Engineer: The target is a DUF7709 domain-containing protein, possibly just one domain of it: MTKVAGLDQLSVINQKVVGEGEVLPQVVLKDGSQVQTGTVATMLHNIELYNVGQRGQIEEELKIAIPTLVKVGLFDLFQVDEWINGTNAGRTFVGLHAKAYLQQKEQENN

The starting binder is a nanobody, numbered sequentially along its chain: QVQLQESGGGLVQAGGSLRLSCAASGSISNIDYMGWYRQAPGKQREFVAISFQTIKQYAGSVKGRFTISRDNAKNTVYLQMNSLEPEDTAVYYCNVNADYNDYWGQGTQVTVSA

Structure prediction before any mutation:
């Protein structure tokens, strides 16, 4: 079982999108990776906050989510270039940082 | 706190070239990304090109004709526009993300005559 980067931070961060007392479980995927549930929902929430002008912590939370978003296949379905080429500022931020993450992972494997 | 100065726009015949410049000045600690957007009359603003780290990304309609570059020492981004077409006519806006803020230039007009 391999914890995806950011797991511990996301367990706290993702509480922002659920009601008090709700538990967002961590799950182990078929490849043995451990991920925090609620990460896509939290990303959507933080993109909305980004788009109305919130920065700093919101940017850090979006970046922390990227390894998990990559692991669960979000960018296999919605290619990072599609996020960058639009006019939604928060989508562009996420797309750029996800693309940089993916390029770095490719360089590490060479 | 950051000011953007765009230049290089103008009137050019189809097939011609222009080079846009955008210099960021003021109190800047860290520039994350710099890019270009454009807006033609009656249309929505659209993405043109963006430079982030080693990434250079282009809209499909300009790929192969436009080249984005940066001079990090001068905090300046450039857009070299070659093989211009009348459909490239628009106001071009510089966009800079720096120090936890998004900044936009005032726009520079590019007009491509047939």
């Amino acid at each position: 079982m391999t914890k995806v980067a950011g797991l511990d931070q996301l367990s706290v961060i993702n509480q922002k999108v659920v009601g008090e007392g709700e538990v967002l479980p961590q799950v182990v995927l078929k490849d043995g990776s451990q991920v925090q549930t609620g990460t896509v929902a939290t990303m959507l929430h933080n993109i909305e906050l980004y788009n109305v002008g919130q920065r700093g912590q919101i940017e850090e939370e979006l970046k922390i989510a990227i390894p998990t978003l990559v692991k669960v296949g979000l960018f296999d379905l919605f290619q990072v270039d599609e996020w960058i080429n639009g006019t939604n500022a928060g989508r562009t931020f996420v797309g750029l940082h996800a693309k940089a993450y993916l390029q770095q992972k490719e360089q590490e494997n060479n | 706190q950051v000011q953007l100065q765009e230049s290089g726009g103008g009137l050019v015949q189809a097939g011609g070239s222009l080079r846009l410049s955008c210099a960021a000045s003021g109190s800047i600690s860290n520039i994350d990304y710099m890019g270009w957007y454009r807006q033609a009359p009656g249309k929505q603003r659209e993405f043109v090109a963006i430079s982030f780290q080693t990434i250079k990304q282009y809209a499909g309609s300009v790929k192969g004709r436009f080249t984005i570059s940066r001079d990090n020492a001068k905090n300046t981004v450039y857009l070299q526009m070659n093989s211009l077409e009348p459909e490239d006519t628009a106001v071009y806006y510089c966009n800079v993300n720096a120090d936890y803020n998004d900044y936009w230039g005032q726009g520079t007009q590019v007009t491509v005559s047939a």

How does it sit?

Analyst: All structures and effects on binding here are a model's presumably reasonable guesses, not measurements. The binder's Tyr33, Ile50, Phe52 and Ile55 cover a helical stretch of the target from Leu96 to Gln103, and its Asp32 hydrogen-bonds to His97 there. Binder Phe47 and Gln57 meet the target's loop at Asn85. From CDR3, Asn97, Tyr100 and Asp102 reach the target's Tyr50, Glu59 and Arg55, respectively.

Engineer: What does Asn97Lys do in CDR3?

Analyst: Predicted affinity is much higher, and this candidate becomes the running best. Asparagine hydrogen-bonded to target Tyr50. Lysine lies against Tyr50 and Phe93 and forms a salt bridge with Glu59. That pairing of a greasy stem and a charged tip apparently outweighs the nearby positive charge of target Arg55 and the loss of binder Asp32's hydrogen bond.

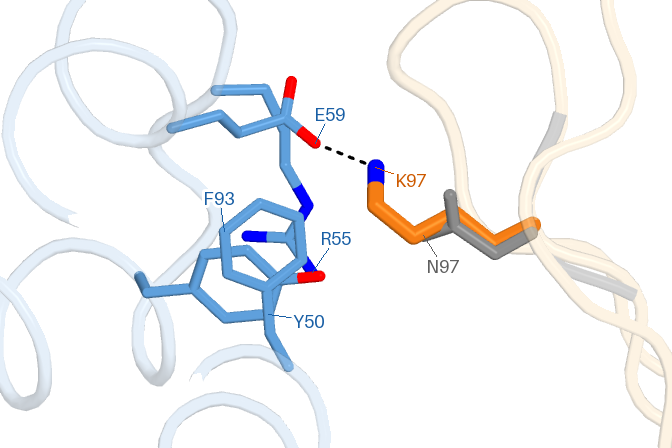
Asn97Lys near target Tyr50, Arg55, Glu59 and Phe93, with the old side chain gray, the new one orange and target residues blue. These views use one predicted model apiece and draw its polar contacts as dashes; a bond that most other predictions lack is treated as absent in the text.

Engineer: And Tyr33Val, in CDR1?

Analyst: Predicted affinity is about level, so tyrosine stays. Both side chains touch target Leu96, suggesting that this contact does not need a ring. Two like-charge encounters elsewhere disappear without evident benefit.

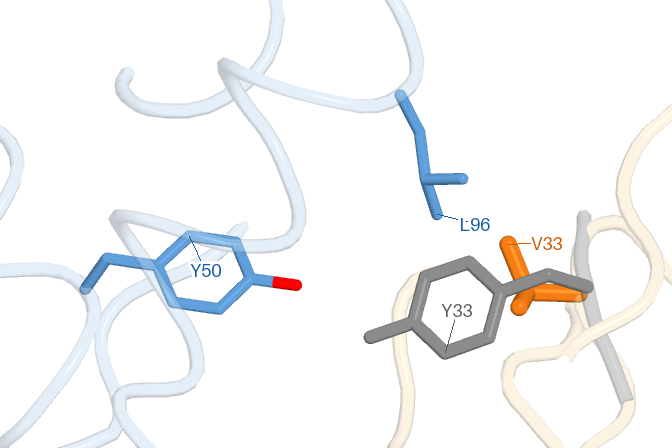
Tyr33Val beside target Tyr50 and Leu96.

Engineer: What about Phe52Val, in CDR2?

Analyst: It is far less likely to bind, by the model. Phenylalanine rested on target Leu96 and His97, whereas the valine candidate cannot be placed reliably. Valine may be too short to cover that surface.

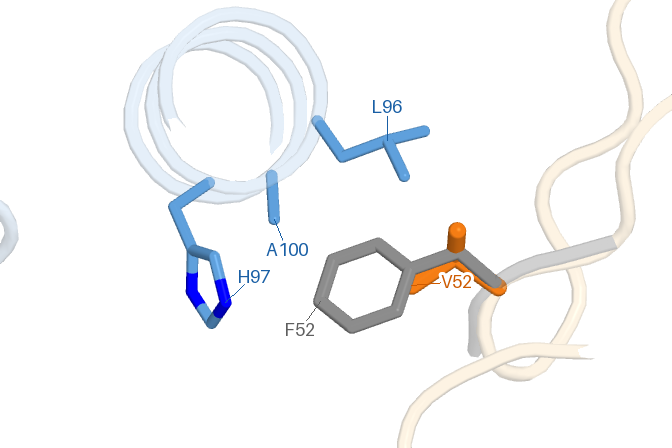
Phe52Val, overlaid on the earlier pose, with target Leu96, His97 and Ala100.

Engineer: How does Lys97Arg compare?

Analyst: The modelled interaction gets weaker. Arginine keeps the salt bridge to target Glu59 and still sits near Arg55, but gives up lysine's contacts with Tyr50 and Phe93. Positive charge alone seems to supply only part of the benefit.

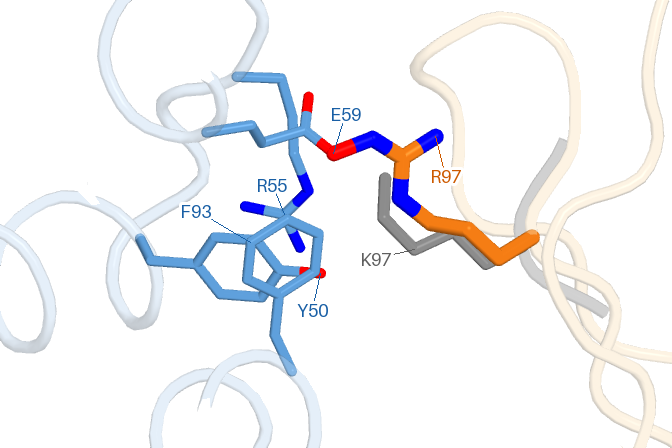
Lys97Arg among target Tyr50, Arg55, Glu59 and Phe93.

Engineer: What happens with Gln57Tyr, in CDR2?

Analyst: The calculation strongly disfavors it. Glutamine nestled against target Asp81, Ile84 and Asn85, with hydrogen bonds to Asn85 and Lys99. With tyrosine, no dependable binding arrangement emerges. A rigid ring probably fits badly where an amide could both donate and accept hydrogen bonds.

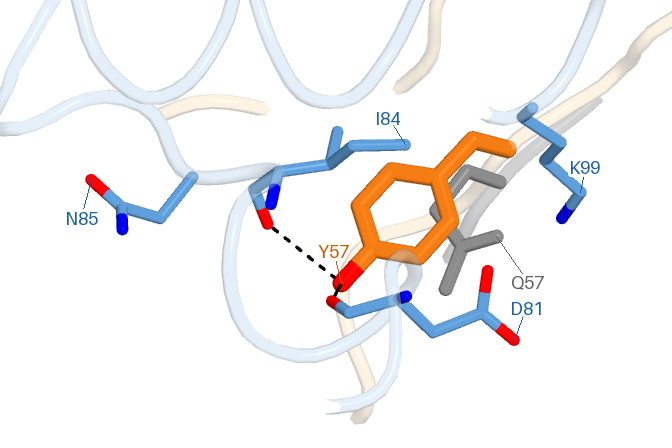
Gln57Tyr with target Asp81, Ile84, Asn85 and Lys99.

Engineer: And Ile55Val, in the same loop?

Analyst: Predicted affinity is much lower. Isoleucine spanned target Lys99, Ala100 and Gln103, while valine, one carbon smaller, misses Gln103. Binder Phe52 picks up Ala100, but binder Gln57 loses target Asn85 and framework Tyr37 loses target Thr87. The small deletion may shift how the whole binder seats.

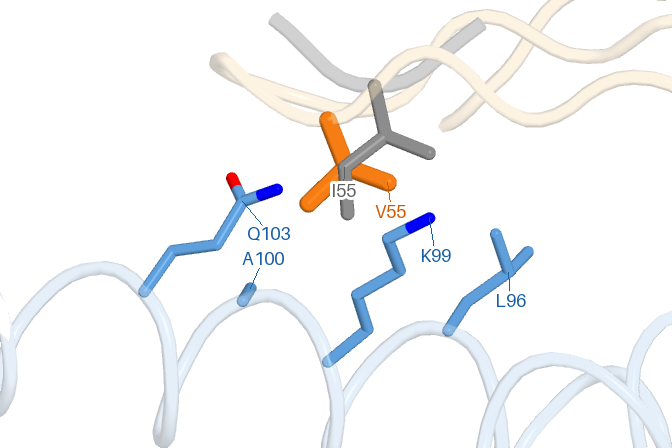
Ile55Val against target Leu96, Lys99, Ala100 and Gln103.

Engineer: What does Ile50Trp do in CDR2?

Analyst: By the score it is greatly inferior. Isoleucine leaned on target Leu96, and with tryptophan the model settles on no trustworthy complex. The double ring may be too bulky for the space.

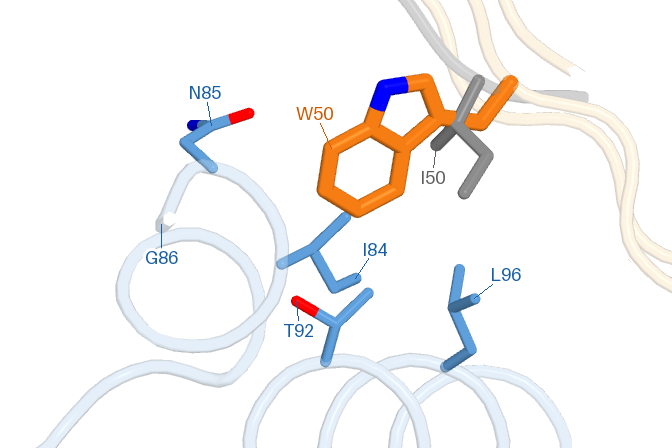
Ile50Trp near target Ile84, Asn85, Gly86, Thr92 and Leu96.

Engineer: How about Tyr100Asp, in CDR3?

Analyst: The calculation has no real preference, so tyrosine remains. Its contacts with target Gly56 and Glu59 give way to a negative charge near Glu59. That looks costly, and the contacts do not explain why it is tolerated.

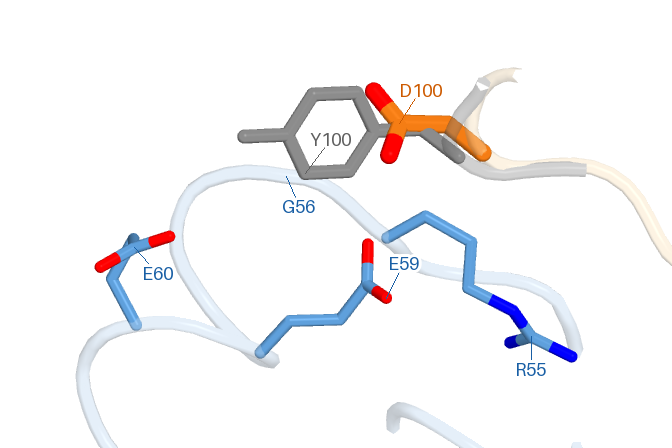
Tyr100Asp beside target Arg55, Gly56, Glu59 and Glu60.

Engineer: And Lys97Asp?

Analyst: The model makes it much less likely to bind. Lysine engaged target Tyr50, Phe93 and Glu59, while aspartate leaves the binder's placement uncertain. It lacks the long stem and would presumably repel Glu59.

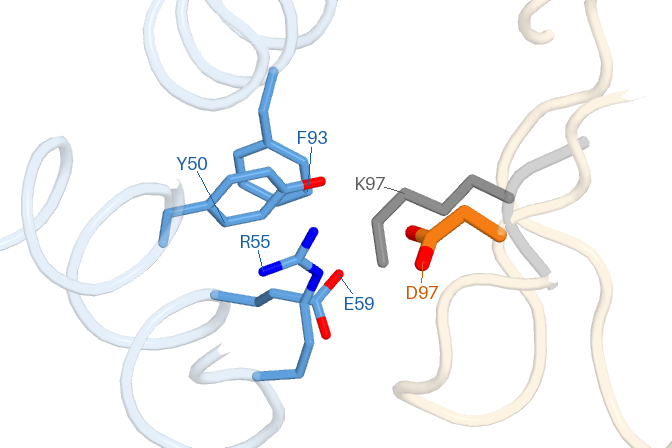
Lys97Asp with target Tyr50, Arg55, Glu59 and Phe93.

Engineer: What comes of Phe52Met?

Analyst: Predicted affinity is lower. Methionine still touches target Leu96 and His97. Binder Asp32 regains its bond to His97 and binder Phe47 reaches target Gly86, though binder Gln57 loosens against target Asn85. A flexible chain may cover the helix less well than a flat ring.

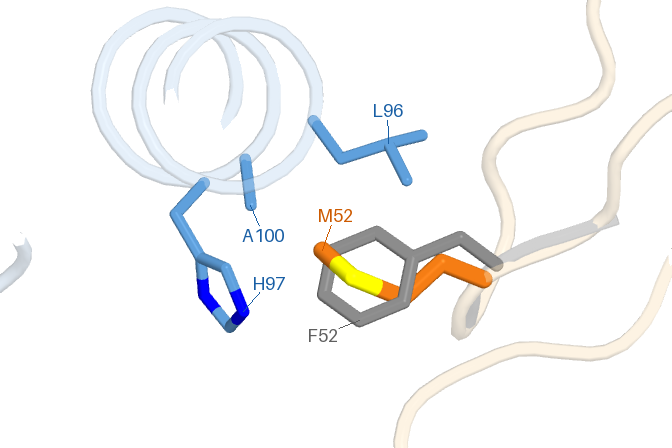
Phe52Met against target Leu96, His97 and Ala100.

Engineer: What about Ile55Gly?

Analyst: This candidate is inferior by the score. Isoleucine's contacts with target Lys99, Ala100 and Gln103 vanish, glycine makes no consistent replacement, and the binder docks differently. That repositioning makes it hard to say why removing the side chain costs less than trimming it to valine.

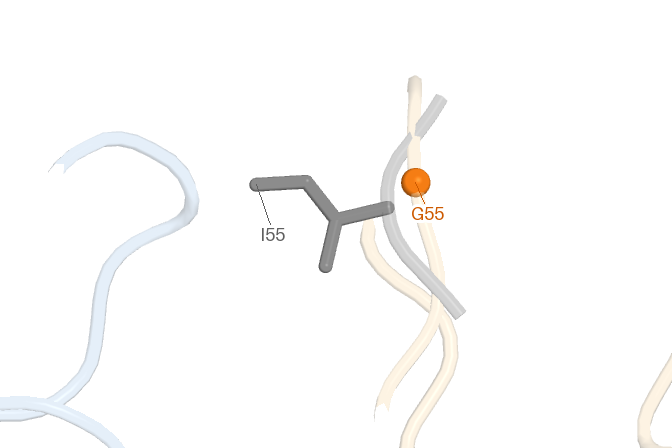
Ile55Gly, with the old binder overlaid on the new pose and no target residue close enough to draw.

Engineer: And Ile55Glu?

Analyst: The modelled interaction gets far weaker, with no convincing placement on the target. Glutamate might in principle pair with target Lys99, but isoleucine lay across Lys99, Ala100 and Gln103, a surface that seems to suit a nonpolar partner.

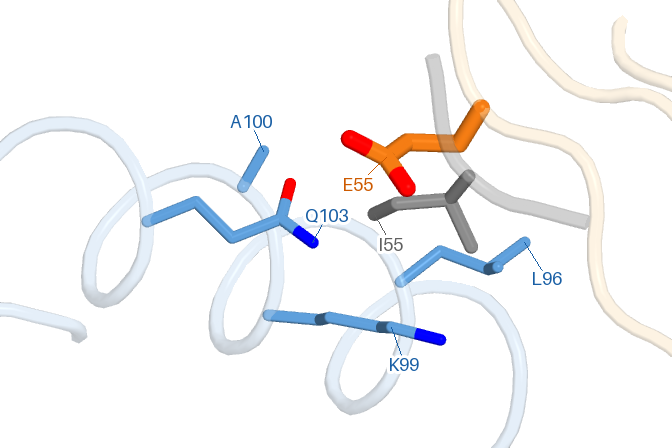
Ile55Glu near target Leu96, Lys99, Ala100 and Gln103.

Engineer: How does Phe52Asn fare?

Analyst: It is heavily disfavored by the calculation. Where phenylalanine covered target Leu96 and His97, asparagine yields no credible arrangement. Being small and polar, it is probably a poor partner for leucine.

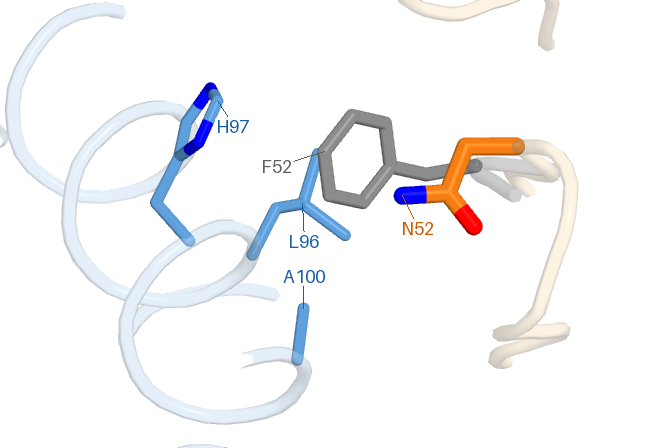
Phe52Asn, overlaid on the earlier pose, with target Leu96, His97 and Ala100.

Engineer: What does Thr54His do in CDR2?

Analyst: It is about as likely to bind, by the model, and threonine stays. Threonine only grazed target Gln103, while histidine rests against it and adds a hydrogen bond. Perhaps that bond merely replaces one with water.

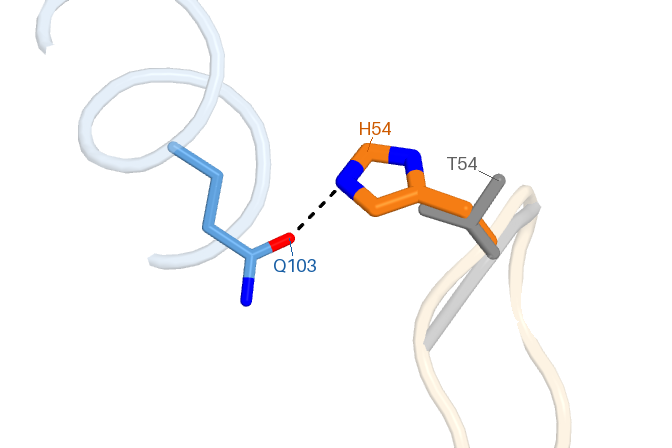
Thr54His beside target Gln103.

Engineer: And Phe52Leu?

Analyst: Predicted affinity is far lower. Leucine keeps phenylalanine's contacts with target Leu96 and His97, and binder Asp32 bonds to His97 again. However, binder Gln57 lets go of target Asn85, and binder Tyr37 of target Thr87. Hydrophobicity seems insufficient here, and the ring's shape may help align the rest of the interface.

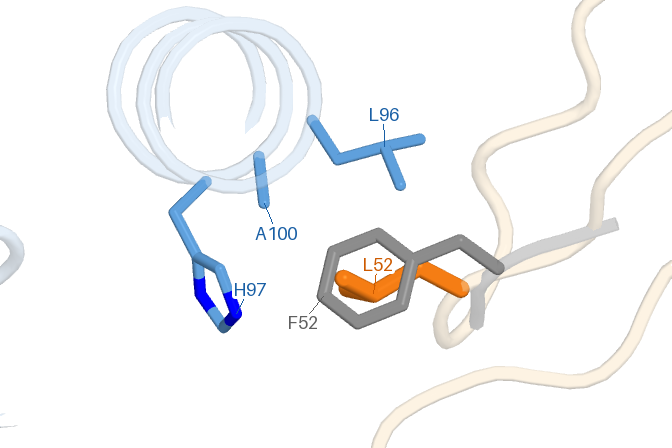
Phe52Leu against target Leu96, His97 and Ala100.

Engineer: What about Asp32Glu, in CDR1?

Analyst: The calculation favors it, so it joins Lys97 in the running best. Both acids sit near the like charge of target Glu59, but glutamate also hydrogen-bonds to target His97, which aspartate had stopped doing in the previous running best. The extra carbon plausibly provides the reach.

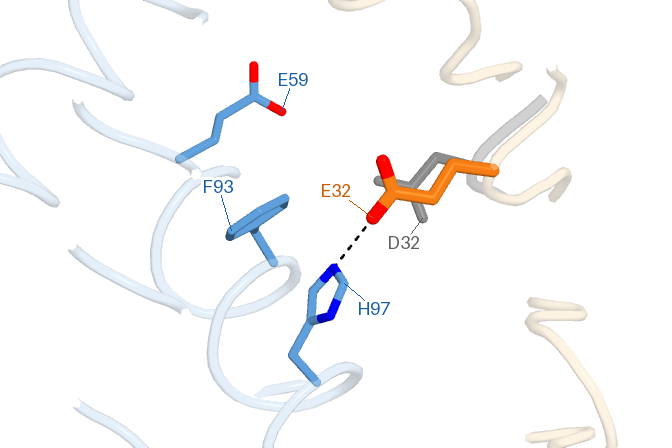
Asp32Glu with target Glu59, Phe93 and His97.

Engineer: How does Gln53Glu do in CDR2?

Analyst: The modelled interaction is essentially unchanged, and glutamine is retained. Either residue only brushes target Ala100, so the new charge probably has little to interact with.

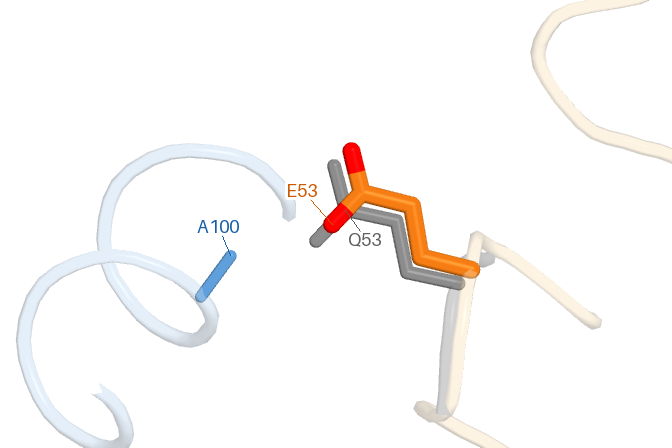
Gln53Glu near target Ala100.

Engineer: And Gln57Asn?

Analyst: It is superior by the score and becomes the running best. Asparagine keeps glutamine's hydrogen bonds to target Asn85 and Lys99 and its contact with Ile84, and adds a hydrogen bond to Asp81. Binder Phe47 now touches target Gly86, and the backbone of binder Tyr58 bonds to target Asn85. The shorter amide seems to let the two surfaces draw closer.

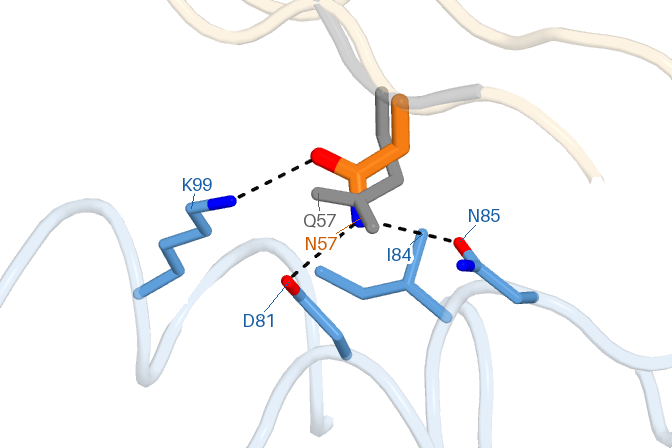
Gln57Asn among target Asp81, Ile84, Asn85 and Lys99.

Engineer: Which design is best overall?

Analyst: The one combining Asn97Lys, Asp32Glu and Gln57Asn. Its predicted affinity is much higher than the starting design's, and its interface is modelled with confidence. Binder Glu32's bond to target His97 does not persist in it, so that explanation remains tentative.

Its sequence is: QVQLQESGGGLVQAGGSLRLSCAASGSISNIEYMGWYRQAPGKQREFVAISFQTIKNYAGSVKGRFTISRDNAKNTVYLQMNSLEPEDTAVYYCNVKADYNDYWGQGTQVTVSA

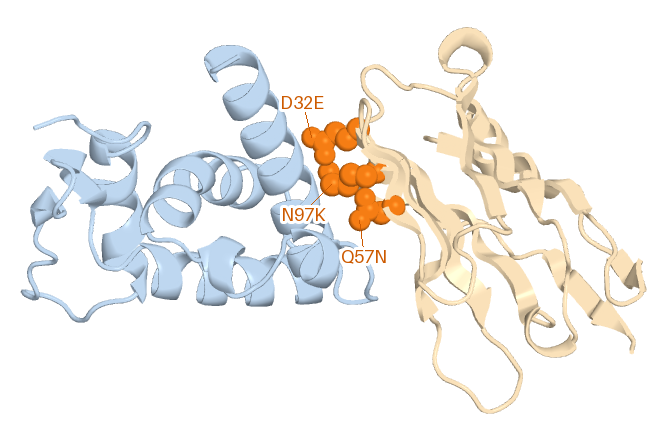
The whole final complex, with the target pale blue, the binder pale orange and side chains that differ from the start as orange spheres.

Engineer: So what does this target want from a binder?

Analyst: The predictions favor closely fitted nonpolar side chains along the target's helix: binder Phe52 over Leu96 and His97, binder Ile55 across Lys99, Ala100 and Gln103, and binder Ile50 against Leu96. On either side they favor specific polar partners. Binder position 57 does best with a short amide, bonding to target Asp81, Asn85 and Lys99. Binder position 97 does best with lysine, which lies along target Tyr50 and Phe93 and pairs with Glu59. At binder position 32, glutamate is preferred to aspartate.

Binder positions 33, 53, 54 and 100 each tolerate the one substitution examined, without gain. The predictions argue against losing the ring at 52, shrinking or charging 55, putting bulky aromatics at 50 or 57, and placing an acid at 97. Even conservative swaps, such as valine at 55 or arginine at 97, lower predicted affinity.